Student: The target is the regulatory protein RecX: MEDHQLSKSLQSIGKSCFVKNFELFSDAAISDLDAMQFLMDDQGYEQTGARTRVREGRRIIESGRAKDALKIIADARLEDSTLADKAYRLSL

The starting nanobody is: QVQLVESGGGLVQPRGSLRLSCAASGFTISTATMSWYRQAPGKEREMVSTIIGFDGGTNYSDSVKGRFTISRDNAKNTVYLHMNSLKPEDTAVYYCNAEYPRGNPWGQGTQVTVSS

Structure prediction before any mutation:
Amino acid sequence: MEDHQLSKSLQSIGKSCFVKNFELFSDAAISDLDAMQFLMDDQGYEQTGARTRVREGRRIIESGRAKDALKIIADARLEDSTLADKAYRLSL
Amino acid sequence: QVQLVESGGGLVQPRGSLRLSCAASGFTISTATMSWYRQAPGKEREMVSTIIGFDGGTNYSDSVKGRFTISRDNAKNTVYLHMNSLKPEDTAVYYCNAEYPRGNPWGQGTQVTVSS
């Protein structure tokens, strides 16, 4: 995955969504359908938005770019301090 | 029936060593983010160390870097904190925490006391 593709995928999923749901996206035992349902039930996403986020979040991880994404998010310093701290903790 | 149980705390002399254990049940640690936190009397709880389930990557607060090591045994579903070169300021209750899709449980804590 090239850098411009990574940036585009992060825009599609959202920086906050990627870091908040990192464990969901990275768990290969959770099916895409179950991950989508979790985003819909727990976080209120509509079906199309949930599908995109699972696909793009998992694409970043499966392409070996997770740490690069987390560093981008940590450097962005999200307004939510809990998510900003999590991005820092995960990026190292 | 998710549970985290810390053990291995105690009284130790300065410059001593201690190993804490956190046994998890009801979920698998291999894909969770596992962390140690500590809270000294009258202070806010602070992050000590994190191990990322995805790739096993580790992170440490500046106050413990070089002295503490987090590790895990996925077969035993257990996370460890190896504490070396202990100082009186390391005295605290140490808590294990997990982050995974369906939960964010905490253990009850284990007391570490480094005598002055």

How does it sit on RecX?

Tutor: The structures are predictions, and every binding outcome is computed from them rather than measured. Numbering runs sequentially along each chain, without an antibody scheme.

The nanobody covers a mostly helical surface. In CDR1, T31 and T33 hydrogen-bond to RecX D27 and E23, respectively. In CDR2, I52 rests on target L90, N59 on L92, and F54 against F22, S26, I61 and A66. In CDR3, E99 lies against target K86 and forms a salt bridge with R89, but is also near the negatively charged E23. P101 meets target E23 and L24, R102 meets F38, and framework M47 leans on R89.

Student: What does D55G/E99I do?

Tutor: It is predicted to impair binding severely, and no reliable complex emerges. Isoleucine cannot keep the salt bridge to RecX R89, while glycine may loosen CDR2 where D55 grazed target K67. Either could be responsible. The starting design stays.

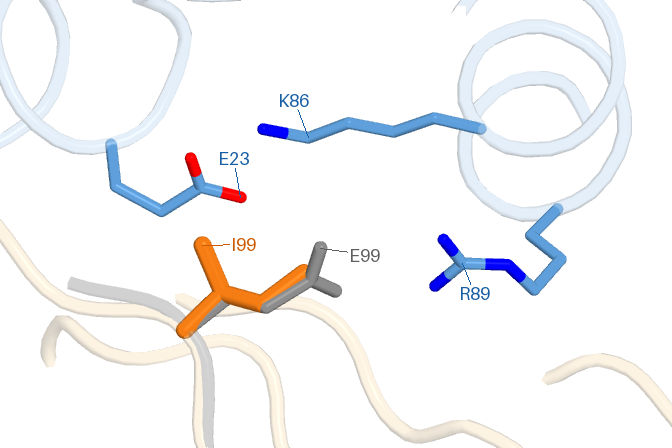
E99I overlaid on the earlier pose near RecX E23, K86 and R89, with the old side chain gray, the new one orange and target residues blue. Here and below, any dashes link polar atoms that lie close in one sampled model; the text counts only contacts that most of the models share.

Student: How about T31A/F54L/P101Y?

Tutor: Predicted affinity increases, making this the best design so far. Y101 spans RecX L24, I30 and F38, a hydrophobic patch that plausibly suits a broad ring. A31 gives up the hydrogen bond to target D27, and L54 keeps only the S26 contact. Meanwhile, binder I52 gains target F22, and E99 is no longer close to E23. Since the mutations come together, none gets sole credit.

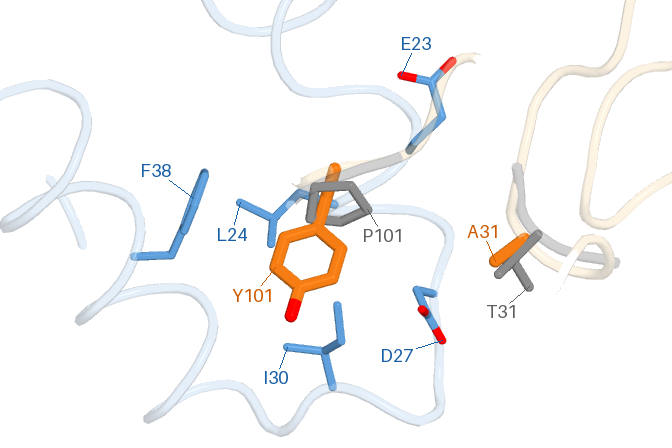
P101Y and T31A with RecX E23, L24, D27, I30 and F38.

Student: What if S35G is added in CDR1?

Tutor: That is expected to hurt, so S35 stays. The serine only brushes RecX R89, yet without it T33 loses its hydrogen bond to target E23, N59 its bond to the R89 backbone, and I52 its contact with F22. Serine may support the shape of the binding face.

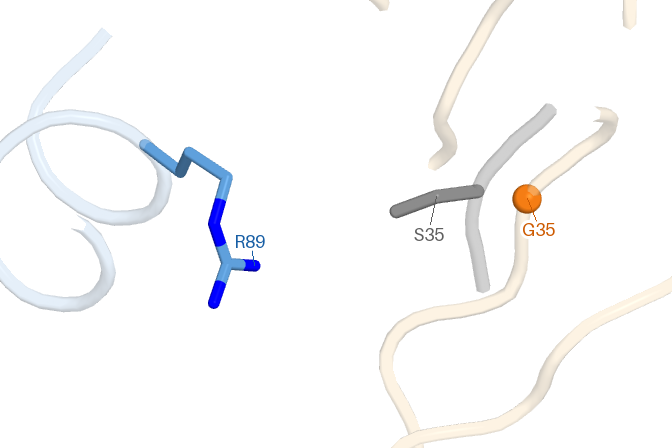
S35G beside RecX R89.

Student: And the reversal A31T?

Tutor: It is predicted to be harmless, with no clear gain. Threonine restores the hydrogen bond to RecX D27, which perhaps merely replaces bonds to water. A31 is kept.

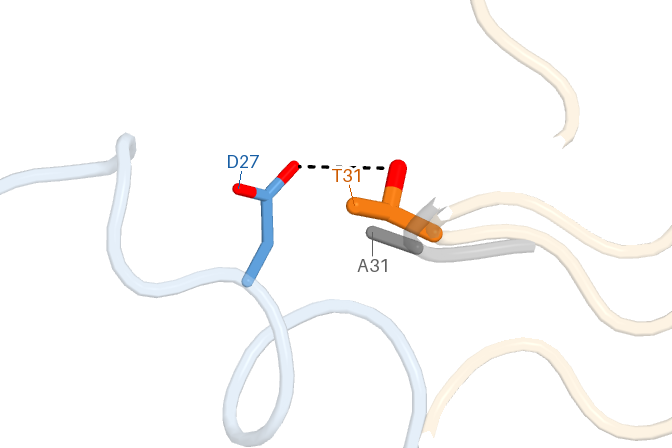
A31T beside RecX D27.

Student: What happens with S35G/I52T?

Tutor: This design scores below the best design so far. The smaller, polar T52 loses isoleucine's contacts with RecX F22 and L90, and the nanobody shifts. Binder D55 gains a salt bridge to target K67, but T33 loses its hydrogen bond to E23 and L54 leaves S26. S35G is already unfavorable alone, so the share due to I52T is unclear.

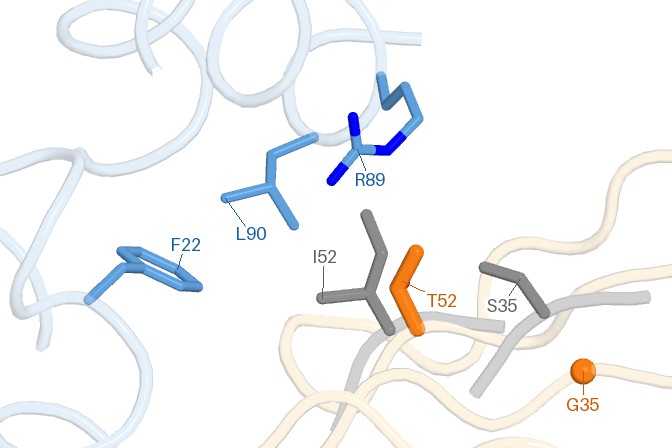
I52T and S35G with RecX F22, R89 and L90.

Student: What about R102I in CDR3?

Tutor: Predicted affinity decreases sharply. Isoleucine sits against RecX F38, which arginine only skims in the best design so far, so the contacts do not explain the loss. Arginine's charge or its influence on the loop may matter.

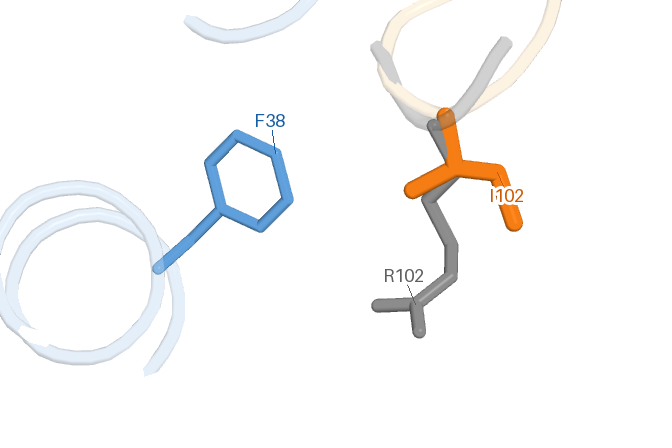
R102I beside RecX F38.

Student: How does A31F/S35I/Y101R fare?

Tutor: It is predicted to be very harmful, leaving the nanobody without a dependable placement. Arginine brings a charge to the patch of RecX L24, I30 and F38, while the other mutations add bulk near target D27 and R89. Any of these could contribute.

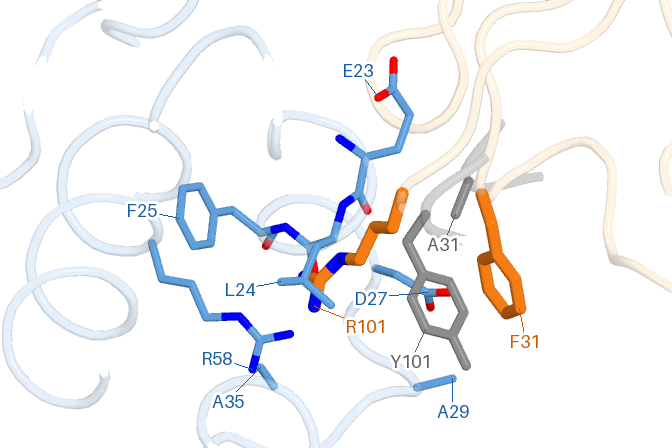
Y101R and A31F overlaid on the earlier pose, with nearby RecX residues including E23, L24, F25 and D27.

Student: And G53A/L54Q in CDR2?

Tutor: The pair is predicted to improve binding and is carried forward. G53 had no stable contact, whereas A53 lightly meets RecX F22, E23 and S26. Q54 lies against target S26 as leucine did, and binder T33 regains close contact with E23. Alanine may steady the loop, and glutamine may suit a polar neighbor, but their effects are not separated.

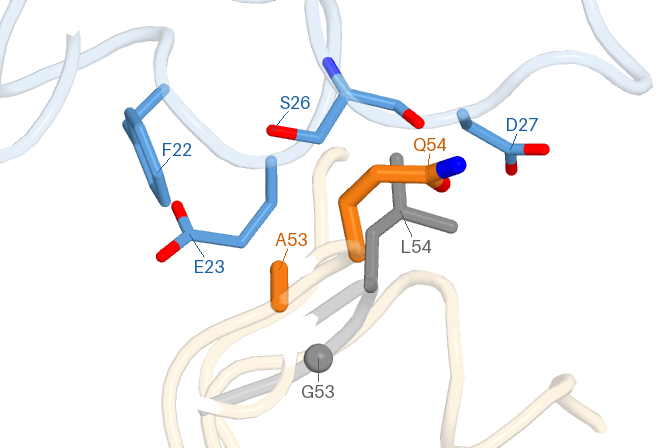
L54Q and G53A with RecX F22, E23, S26 and D27.

Student: What does I52F do to that design?

Tutor: It is expected to hurt badly. The ring keeps RecX L90 but trades F22 for R89. Binder M47 loses its contact with that arginine, and N59 loses its hydrogen bond to the arginine's backbone. Phenylalanine seems too bulky for the space isoleucine fills.

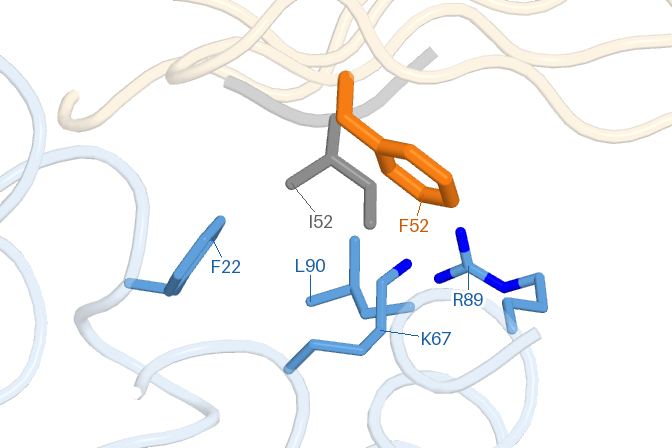
I52F among RecX F22, K67, R89 and L90.

Student: What about E99D/R102E?

Tutor: It scores far below the best design so far, with no trustworthy bound arrangement. The acid that pairs with RecX R89 becomes shorter, and the charge beside target F38 reverses. A more negative CDR3 might be repelled by target E23, but this design cannot assign the loss to either mutation.

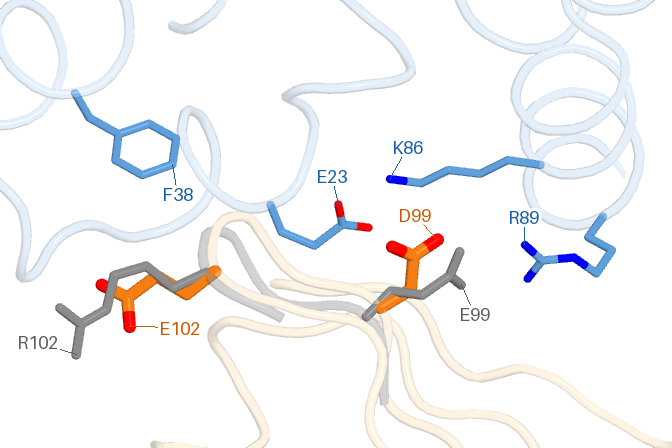
E99D and R102E overlaid on the earlier pose near RecX E23, F38, K86 and R89.

Student: And Y101F?

Tutor: It is predicted to impair binding. Phenylalanine touches the same RecX residues, L24, I30 and F38, so the contacts offer no explanation. Tyrosine's hydroxyl appears useful, although no partner for it is evident.

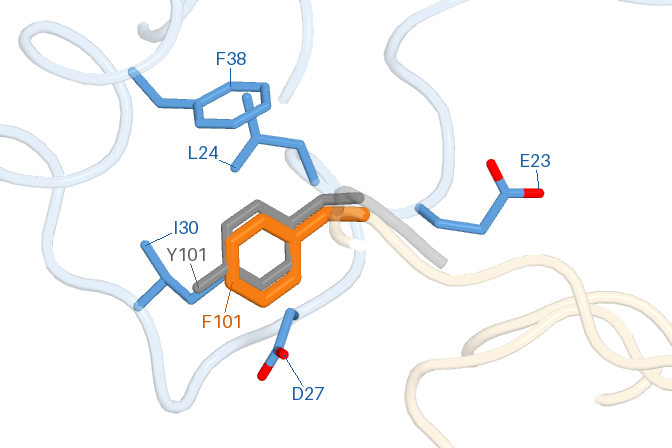
Y101F with RecX E23, L24, D27, I30 and F38.

Student: How does I52M/E99G turn out?

Tutor: Predicted affinity decreases greatly, and the binding geometry becomes uncertain. Glycine removes the salt bridge to RecX R89 and the side chain that lay along K86. Flexible methionine may also fit target F22 and L90 less snugly than branched isoleucine.

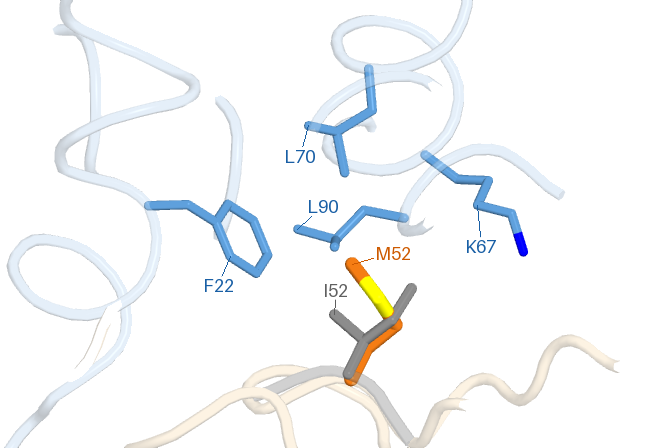
I52M overlaid on the earlier pose near RecX F22, K67, L70 and L90.

Student: What about T58I/N59E/R102G?

Tutor: The combination is predicted to be very harmful and yields no convincing complex. In CDR2, T58 had no lasting contact, but N59 hydrogen-bonded to RecX K67 and the backbone of R89 and L90. Glutamate cannot donate hydrogen bonds as asparagine does. Losing binder R102, already costly with isoleucine, may contribute too.

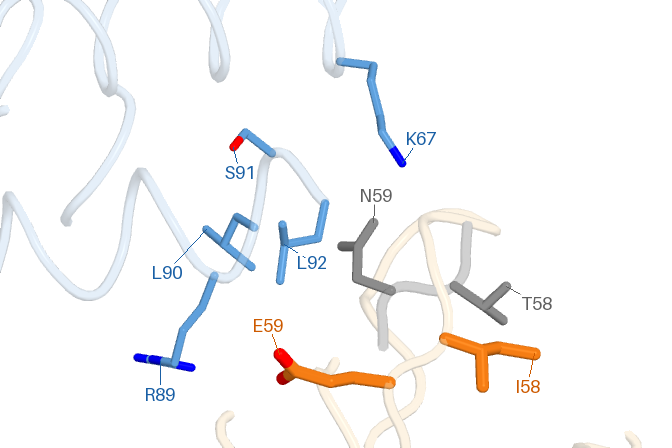
N59E and T58I with RecX K67, R89, L90, S91 and L92.

Student: What does G57A do in CDR2?

Tutor: It is predicted to be helpful and joins the best design so far. Neither residue makes a consistent contact with RecX, so any explanation is indirect. Alanine may restrict the loop to shapes suited to binding.

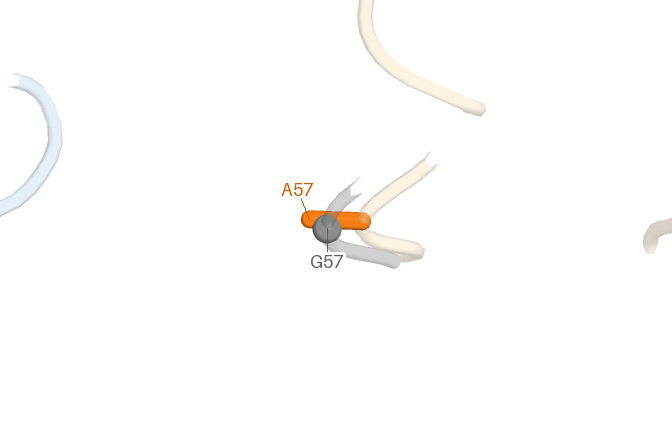
G57A, with no RecX residue close enough to be drawn.

Student: And T50I/N59Y/Y101D?

Tutor: This design scores far below the one it comes from and cannot be placed with confidence. Aspartate puts a charge where the ring covered RecX L24, I30 and F38. In CDR2, Y59 may be too large to keep asparagine's bond to the target R89 backbone, and I50 removes a hydroxyl near that arginine. The individual costs are unknown.

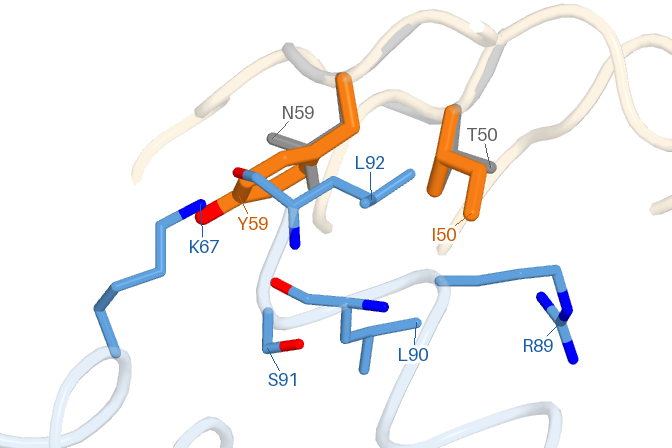
N59Y and T50I overlaid on the earlier pose near RecX K67, R89, L90, S91 and L92.

Student: How about T33S/Y101N?

Tutor: It is predicted to impair binding strongly, with no well-defined complex. Serine keeps a hydroxyl that could bond to RecX E23, but lacks threonine's methyl group. Asparagine is probably too small and polar to cover target L24, I30 and F38, though its effect is not isolated.

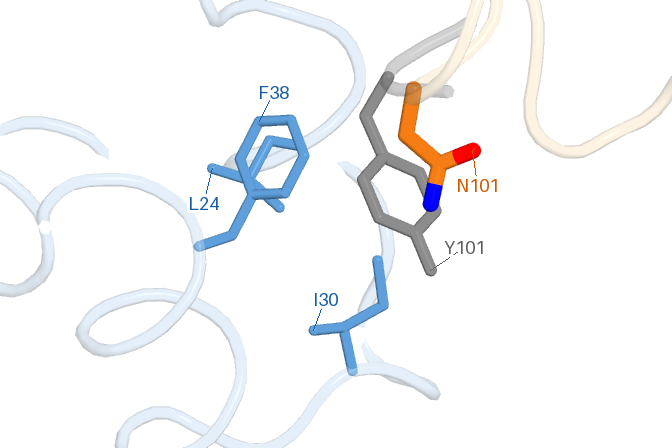
Y101N overlaid on the earlier pose near RecX L24, I30 and F38.

Student: What does Y101F do now that A57 is present?

Tutor: Again, predicted affinity decreases. The ring still meets RecX L24, I30 and F38, so the preference for tyrosine holds in both backgrounds without a change in contacts to explain it.

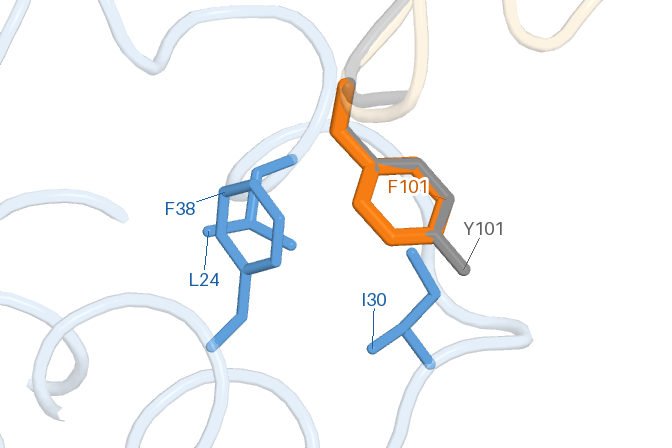
Y101F with RecX L24, I30 and F38.

Student: And E99D on its own?

Tutor: It scores above the best design so far and is kept. Aspartate preserves the contact with RecX K86 and the salt bridge to R89. Binder S35 gains a hydrogen bond to target R89, while framework Y37 settles against that arginine and hydrogen-bonds to target D85. The shorter acid may let these neighbors close in. This suggests that the loss with E99D/R102E came from R102E or from the pairing.

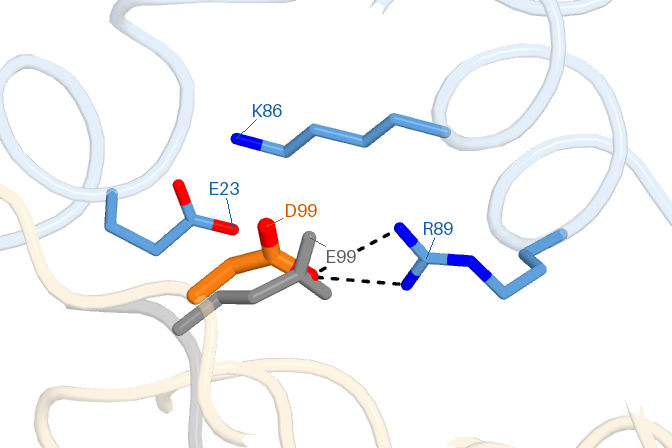
E99D with RecX E23, K86 and R89.

Student: Which design is best overall?

Tutor: The one carrying T31A/G53A/F54Q/G57A/E99D/P101Y. It scores far above the start, and its interface is predicted with confidence.

Its sequence is: QVQLVESGGGLVQPRGSLRLSCAASGFTISAATMSWYRQAPGKEREMVSTIIAQDGATNYSDSVKGRFTISRDNAKNTVYLHMNSLKPEDTAVYYCNADYYRGNPWGQGTQVTVSS

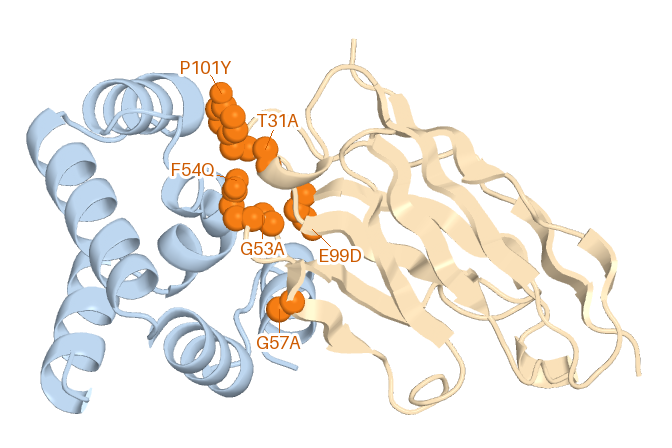
The whole final complex, with RecX pale blue, the nanobody pale orange and side chains that differ from the start as orange spheres.

Student: What does RecX want from a binder?

Tutor: The predictions favor surrounding target R89, with a short acid at binder position 99, hydrogen bonds from S35 and Y37, M47 alongside, and the N59 amide reaching the backbone of R89 and L90. They also favor two fitted hydrophobic contacts: isoleucine at 52 against target F22 and L90, and tyrosine at 101 across target L24, I30 and F38. Binder T33 adds a hydrogen bond to target E23. In CDR2, they prefer A57 and the A53/Q54 pair, while position 31 accepts alanine or threonine.

They disfavor glycine at 35, phenylalanine at 52 or 101, and isoleucine in place of R102, despite that arginine's slight contact. Designs that remove the acid at 99, replace N59, or put a charged or small polar residue at 101 also fare very poorly, although those warnings rest on combined mutations.